# Reading a nanobody interface, swap by swap

The target is a DUF1871 domain-containing protein from Sphingomonadaceae.

Target sequence: MSEDTSLQMVRIVLHWAWDPIGVRGVEEAADEYDMYAPQVLKMLKANTPAEQIAGYLTSVVRDRMELPVQPDRDNDVSRMLQQLIVTSQ

Starting nanobody (VHH), numbered sequentially along the chain: DVQLVESGGGLVQAGGSLRLSCAASGFTFSDYNMYWGRQAPGKGREWVSGITSNGGTKYYADSVKGRFTISRDNAKNTLYLQMNNLKPEDTALYYCARLDSGDRPGMYWGQGTQVTVSS

The predicted pose of the binder on its target:
Amino acid sequence: MSEDTSLQMVRIVLHWAWDPIGVRGVEEAADEYDMYAPQVLKMLKANTPAEQIAGYLTSVVRDRMELPVQPDRDNDVSRMLQQLIVTSQ
Amino acid sequence: DVQLVESGGGLVQAGGSLRLSCAASGFTFSDYNMYWGRQAPGKGREWVSGITSNGGTKYYADSVKGRFTISRDNAKNTLYLQMNNLKPEDTALYYCARLDSGDRPGMYWGQGTQVTVSS
């Protein structure tokens, strides 16, 4: 899977599966989480454990969005990212 | 300086209506999606509603669907929340927000306006 394709798949997972703001399926808001995708992809390329990827997602919700955390969602999303997204070989 | 200033809150009886306003300055308002959030006493802040930068799409938390309407006037740099059929559980400090972009992106929240719904 190319790096550009992997980044696009991360963006898709963040919009459809993660979505802490609630903009799922709103085309004009599909890019609202795009600024977090590069760091997630970097962690995936580094074989970062799922719990640490979930910690990053939770820190974004808590510290940057200032919304209540949902650790179960963030754990599920991190495992999904690892299973669905093939980084470079 | 980026500023978001909410107004229009107050005391209202259950079943009543209020219209909140959020005056934006210090940025190009029409470039940003905008959001409303609220924080009830003793609880965490929750997302309420959002609207796209051109006003084309509006979306709502399930708890307020059919009762609240978000809108914006890009010529006046103002975001609105029309709240109808208010319930005691809507009592909260209401904030407008935009998502900040850049090297360390996050939400920029206003200072809030109090809405109190009496039974």
């Amino acid at each position: 899977m190319s790096e550009d394709t992997s980044l696009q798949m991360v963006r898709i997972v963040l919009h459809w599966a993660w979505d802490p703001i609630g903009v799922r399926g709103v085309e004009e808001a599909a890019d609202e989480y795009d600024m977090y995708a590069p760091q997630v992809l970097k962690m995936l390329k580094a074989n970062t454990p799922a719990e640490q990827i979930a910690g990053y997602l939770t820190s974004v919700v808590r510290d940057r969005m200032e919304l209540p955390v949902q650790p179960d969602r963030d754990n599920d999303v991190s495992r999904m990212l690892q299973q669905l997204i093939v980084t470079s070989q | 300086d980026v500023q978001l200033v909410e107004s229009g809150g107050g005391l209202v009886q259950a079943g009543g209506s209020l219209r909140l306003s959020c005056a934006a300055s210090g940025f190009t308002f029409s470039d940003y999606n905008m959001y409303w959030g609220r924080q009830a006493p003793g609880k965490g802040r929750e997302w309420v509603s959002g609207i796209t930068s051109n006003g084309g799409t509006k979306y709502y938390a399930d708890s307020v669907k059919g009762r609240f309407t978000i809108s914006r006037d890009n010529a006046k740099n103002t975001l609105y929340l029309q709240m109808n059929n208010l319930k005691p559980e809507d009592t909260a400090l209401y904030y407008c927000a935009r998502l900040d972009s850049g090297d360390r992106p996050g939400m920029y929240w206003g200072q809030g306006t109090q809405v109190t719904v009496s039974s």

All structures and binding effects described here are computed predictions, not measurements.

## The binder's CDR loops

The N33P/P105L/M107L variant is predicted to leave this binder less able to bind the target than the starting design. The swaps replace a polar CDR1 side chain with a rigid proline and put leucines into CDR3. Neither design can be placed reliably on the target, so contacts cannot explain the difference. The starting design remains the parent sequence, the best design so far and the one that receives the next swaps.

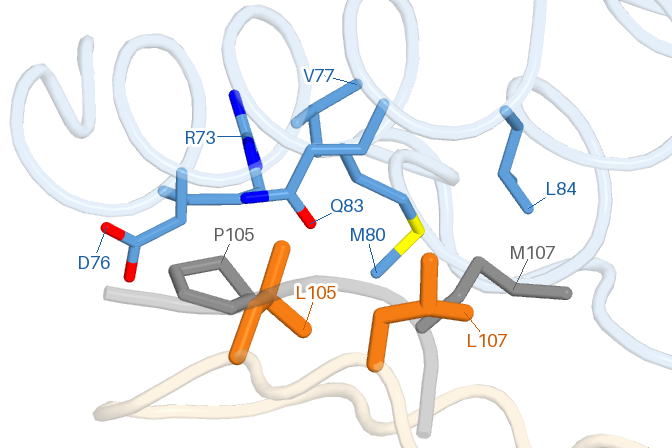
P105L and M107L near target Arg73, Asp76, Met80 and Leu84, with the old binder laid onto the new pose, old side chains in gray, new ones in orange and target residues in blue. Throughout, dashed lines are the polar contacts of just the one model drawn; a bond that most other predictions lack is treated as absent in the text.

Next comes T52V/L99N; relative to the parent sequence, predicted binding improves. A credible pose now emerges, in which Val52 of CDR2 rests against target Glu28, while Asn99 of CDR3 lies against target Glu32 and hydrogen-bonds to its side chain and backbone. An amide can donate hydrogen bonds to a carboxylate, as leucine cannot. That plausibly helps, although the swaps arrive together and neither can take sole credit. Both are carried forward.

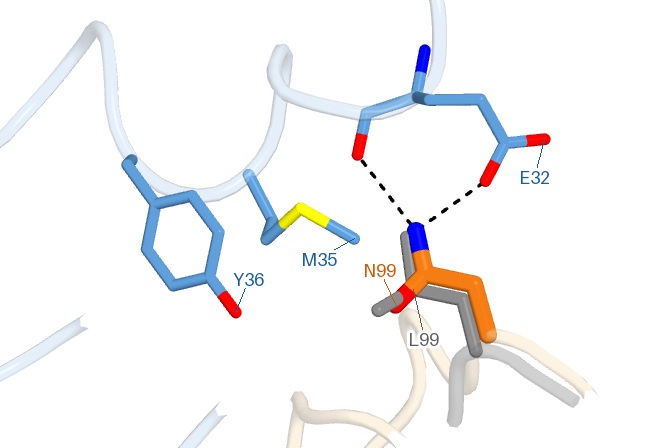
L99N with target Glu32, Met35 and Tyr36.

With N99L/P105L/M107L in place, the binder is expected to fall far short of the parent sequence. In the parent, Asn99 bonds to target Glu32, and Pro105 grazes target Met35, Tyr36 and Arg64. Binder Met107 sits against target Ile21 and Met65, with a main-chain hydrogen bond to Arg64. The variant has no dependable pose. Losing the amide beside Glu32 is a reasonable suspect, but these swaps cannot be separated here.

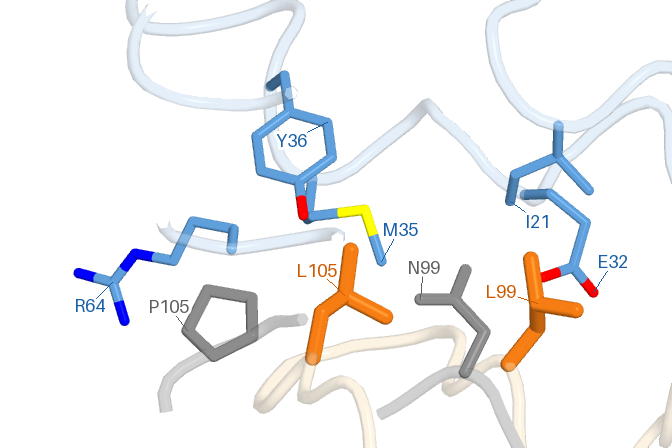
P105L and N99L near target Glu32, Met35, Tyr36 and Arg64, with the variant laid onto the earlier design's pose.

For N99Y/P105Y/G106P, the prediction is a probable impairment of binding. Bulky rings replace binder Asn99 and Pro105, and proline stiffens the backbone where Gly106 brushes target Tyr36 and Arg64. The loop may no longer fit this surface, but without a trustworthy pose that remains an inference.

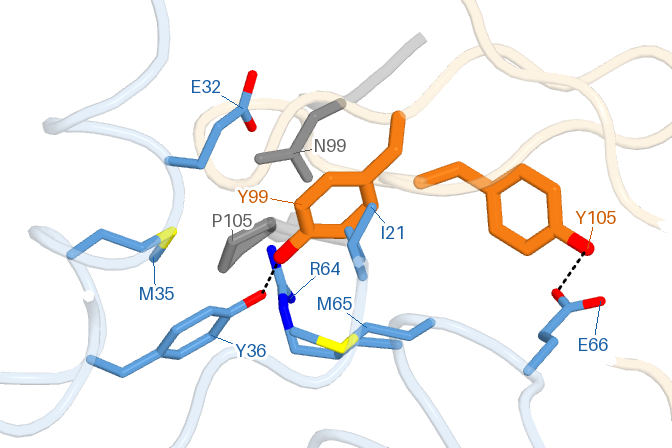
N99Y and P105Y with target Glu32, Met35, Tyr36 and Arg64.

## CDR1 and CDR2 against target Ile21 to Glu32

After V52Y/M107Q, modelled binding to the target is sharply reduced. Tyrosine needs much more room than binder Val52 occupies beside target Glu28. Glutamine brings a polar amide to the place where binder Met107 meets the hydrophobic target residues Ile21 and Met65. Either mismatch could matter, and the variant yields no reliable complex to distinguish them.

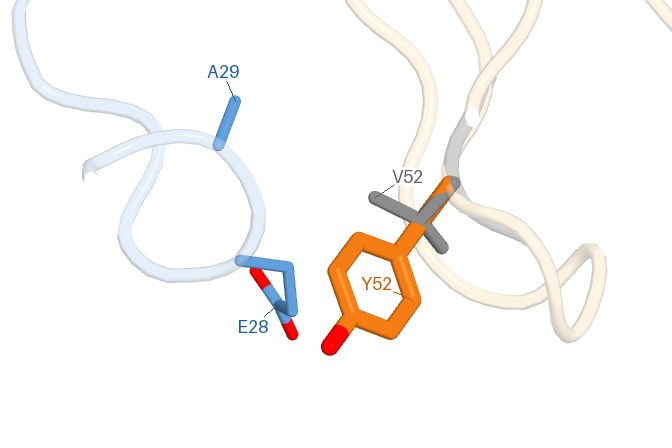
V52Y near target Glu28 and Ala29, with the variant superimposed on the earlier design's pose.

Now consider Y35K/V52R, where the predicted call is much weaker binding. In the parent sequence, Tyr35 of CDR1 lies against target Ile21 and Val23 and hydrogen-bonds to target Glu32. Lysine gives up its ring and hydroxyl, while a long arginine replaces the compact Val52 next to target Glu28. No convincing pose remains. Positive charge near an acidic patch apparently does not make up for the changes in shape.

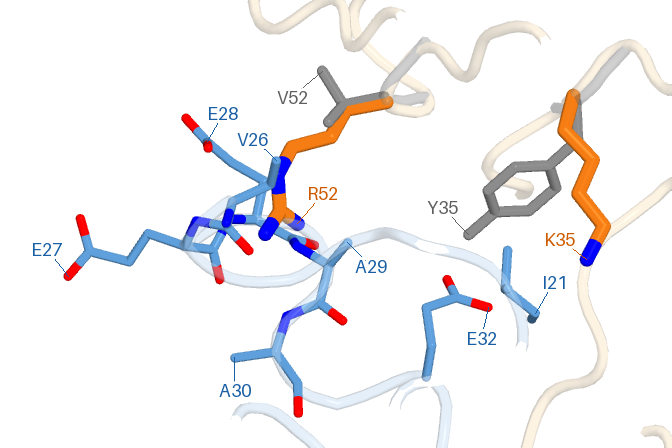
Y35K and V52R near target Ile21, Glu27, Glu28 and Glu32, with the variant laid onto the earlier design's pose.

The Y59M variant is predicted to make this binder far better able to bind the target. In CDR2, both the old Tyr59 and the new Met59 nestle against target Val23 and Val26, so the contact partners alone do not explain the gain. A flexible, nonpolar methionine may fit these branched valines more closely than a flat ring does. Y59M joins the parent sequence.

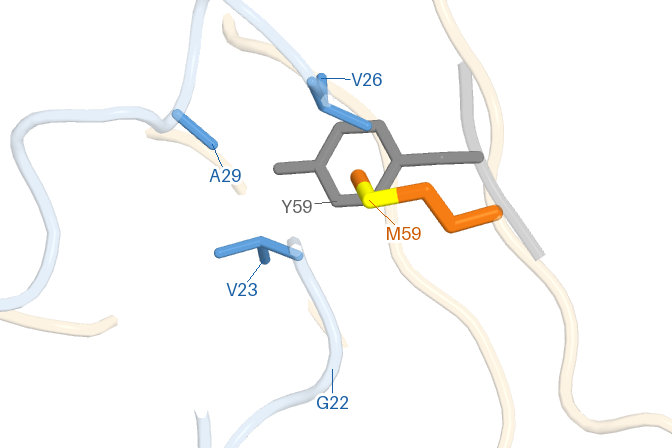
Y59M with target Gly22, Val23, Val26 and Ala29.

Turn to N33I/S53P; against the updated parent sequence, computed binding deteriorates. Binder Asn33 hydrogen-bonds to the backbone of target Glu28 and to Glu32, which it also lies against. Ile33 exchanges all this for packing against target Ala29. Binder position 53 has no lasting contact as serine or proline. The lost polar contacts are the visible cost, though proline could also affect the shape of CDR2.

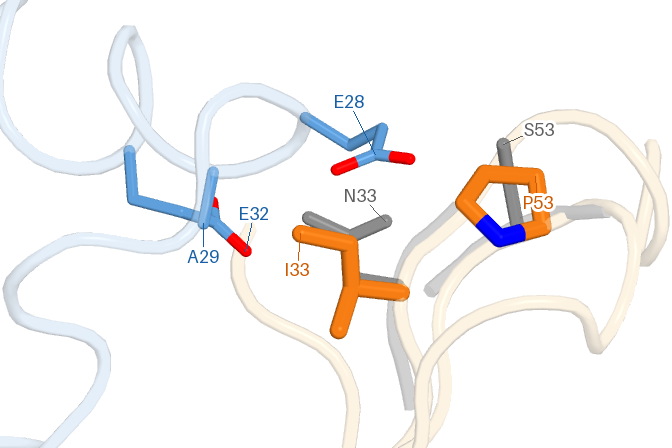
N33I and S53P with target Glu28, Ala29 and Glu32.

## CDR3 beside target Met35, Tyr36 and Arg64

With P105E/M107W in place, the binder is predicted to underperform the parent sequence by a wide margin. The parent's Pro105 now sits against target Met35 and Tyr36, its Met107 covers target Ile21 and Met65, and both bond through their backbones to target Arg64. The variant cannot be positioned with confidence. A charge on the first patch or an oversized ring on the second could be responsible.

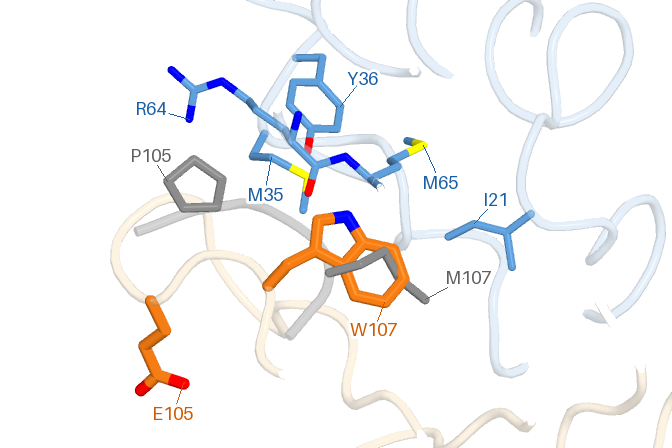
M107W and P105E near target Ile21, Met35, Tyr36, Arg64 and Met65, with the variant overlaid on the earlier design's pose.

P105L alone is modelled as a probable impairment. Binder Leu105 only skims target Arg64, giving up proline's backbone hydrogen bond to it and the packing against target Met35 and Tyr36. Binder Ser101 also loses contact with Met35. Since leucine is hydrophobic too, proline's compact ring and its restraint on the loop are likely what suit this site.

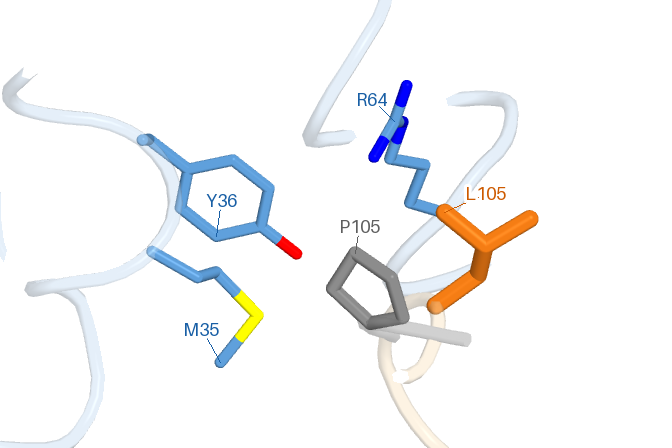
P105L with target Met35, Tyr36 and Arg64.

After R104Q, binding is reduced, as far as the prediction can tell. Neither Arg104 nor Gln104 of the binder keeps a consistent target contact, yet binder Ser101 again comes away from target Met35. Direct contacts do not explain this result; an indirect shift in CDR3 might.

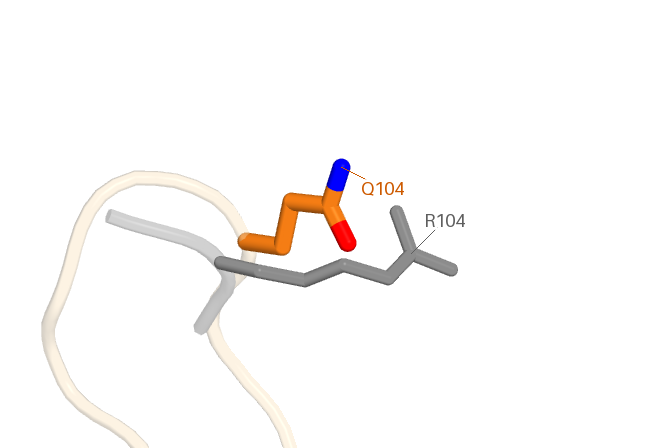
R104Q, with no target residue close enough to be drawn.

## The loops around target Glu32 and Met65

Now take N33I by itself, for which the predicted call is weaker binding. Binder Ile33 again touches target Ala29 and abandons Asn33's hydrogen bonds to target Glu32 and the Glu28 backbone. The swap is therefore unfavorable even without S53P, probably because a hydrocarbon side chain cannot satisfy these polar groups.

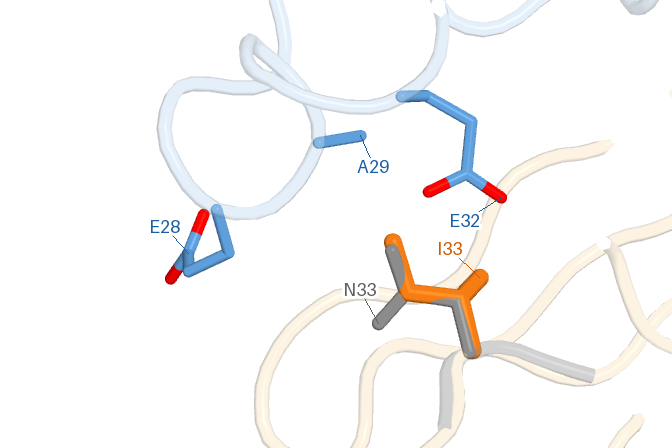
N33I with target Glu28, Ala29 and Glu32.

The G56N/R104Q/M107L variant is expected to leave the binder better able to bind the target. Binder Leu107 keeps methionine's contacts with target Ile21 and Met65 and the main-chain bond to Arg64, and it also reaches target Leu67. Binder Gln104 now lightly touches Arg64, and the backbone of binder Gly106 gains a hydrogen bond to target Tyr36. Position 56 in CDR2 makes no stable contact before or after.

Broader hydrophobic packing by Leu107 is an attractive explanation, but no variant isolates it. Context seems to matter, since R104Q is unfavorable alone and M107L appears in earlier losing combinations. All three swaps enter the parent sequence.

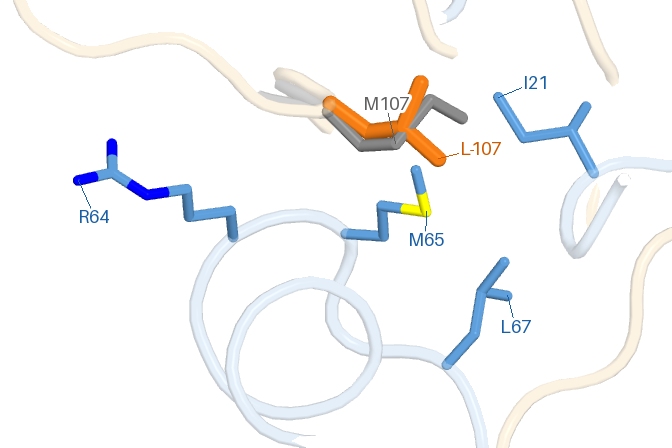
M107L with target Ile21, Arg64, Met65 and Leu67.

Next is N33I/K58T/D100I; relative to this new parent sequence, predicted binding deteriorates greatly. Binder Ile33 once more trades the bonds to target Glu28 and Glu32 for contact with Ala29. Position 58 in CDR2 has no persistent target partner either way, and position 100 in CDR3 just grazes target Met35 as aspartate or isoleucine. Only N33I visibly changes partners, but that does not establish it as the whole cause.

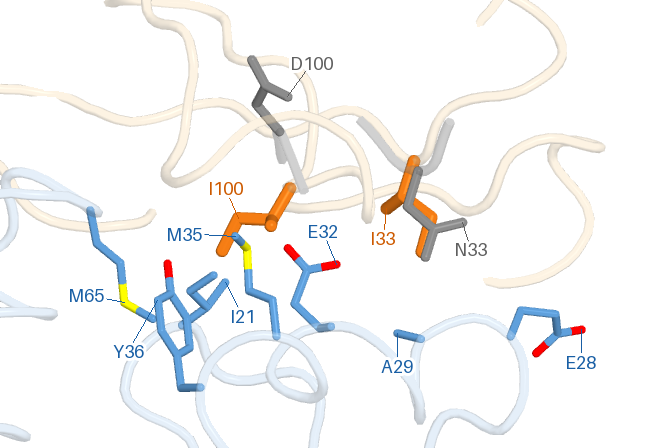
N33I and D100I with target Glu28, Ala29, Glu32 and Met35.

With N33I/D100I in place, the modelled binder again appears to trail far behind the parent sequence. A large loss thus does not require K58T. Binder Ile33 makes the same exchange as before, Ile100 loses even the faint touch on target Met35, and binder Asn99 loses its hydrogen bond to the backbone of target Glu32. The disturbance seems to spread beyond the swapped residues.

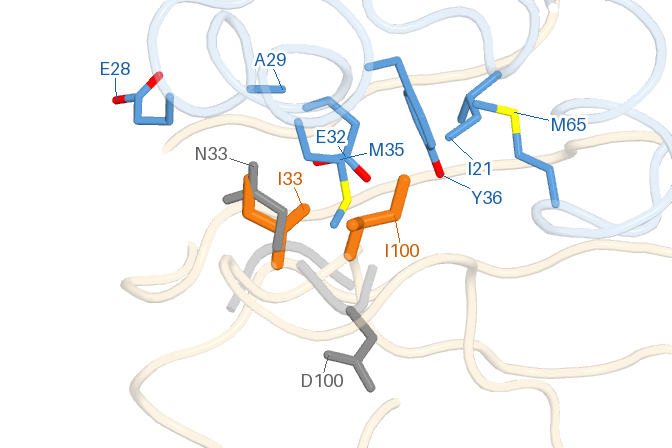
N33I and D100I beside target Glu28, Ala29, Glu32, Met35 and Tyr36.

For D100I alone, the prediction is a probable impairment, and a large one. Binder Ile100 makes only glancing contact with target Met35, as Asp100 does, and binder Tyr35 even gains packing against target Glu32. These contacts do not account for the loss. Aspartate may support the conformation of CDR3, or isoleucine may be poorly suited to a site with so little to cover it. The parent sequence keeps Asp100.

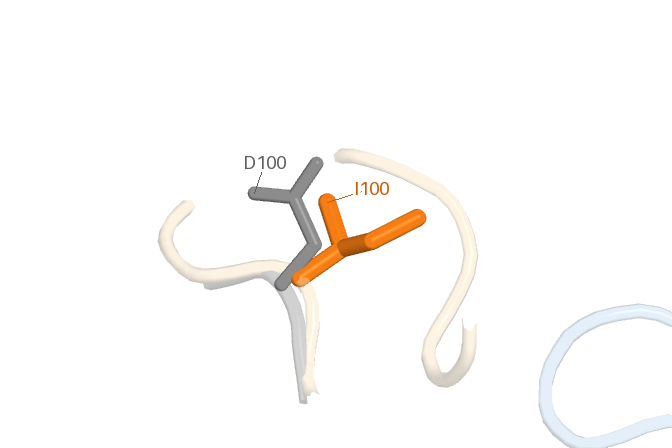
D100I, with no target residue near enough to be shown.

## The whole interface

The best design overall carries T52V/G56N/Y59M/L99N/R104Q/M107L. It is predicted to bind far better than the starting nanobody, with moderate confidence in the modelled interface.

Final sequence: DVQLVESGGGLVQAGGSLRLSCAASGFTFSDYNMYWGRQAPGKGREWVSGIVSNGNTKMYADSVKGRFTISRDNAKNTLYLQMNNLKPEDTALYYCARNDSGDQPGLYWGQGTQVTVSS

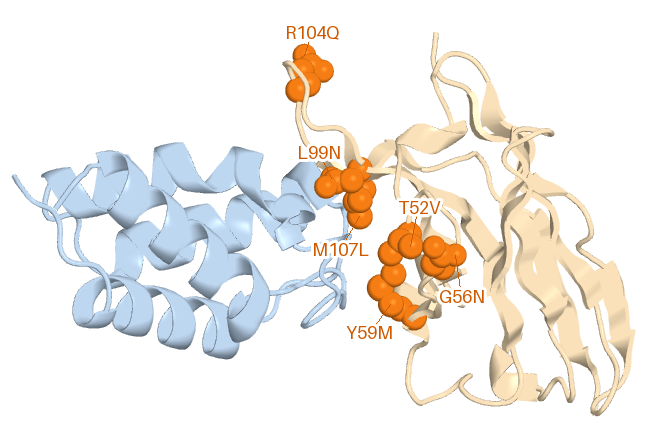
The whole final complex, with the target in pale blue, the binder in pale orange and side chains that differ from the start as orange spheres.

The predictions favor neutral hydrogen-bonding side chains around target Glu32, supplied by binder Asn33, Tyr35 and Asn99. Beside target Glu28 they favor compact residues, with binder Val52 providing packing and Thr57 a hydrogen bond.

On the nonpolar patches, they favor hydrophobic side chains of particular shapes: flexible Met59 against target Val23 and Val26, Pro105 against target Met35, Tyr36 and the neighboring Arg64, and aliphatic Leu107 against target Ile21, Met65 and Leu67. Backbone hydrogen bonds tie binder Gly106 to target Tyr36 and Leu107 to target Arg64. The binder's framework also takes part, though no swap tests it: Arg45 forms a salt bridge with target Glu66, Trp47 meets target Ile21, and Trp109 bonds to the target's Met65 backbone while resting on Glu66 and Leu67.

The predictions argue against isoleucine at binder position 33 and leucine at 105. Less specifically, they disfavor combinations that remove Asn99, put long or bulky residues at 52, or place glutamine or tryptophan at 107. They also strongly favor Asp100 over isoleucine, so a residue that hardly meets the target should not be assumed free to change.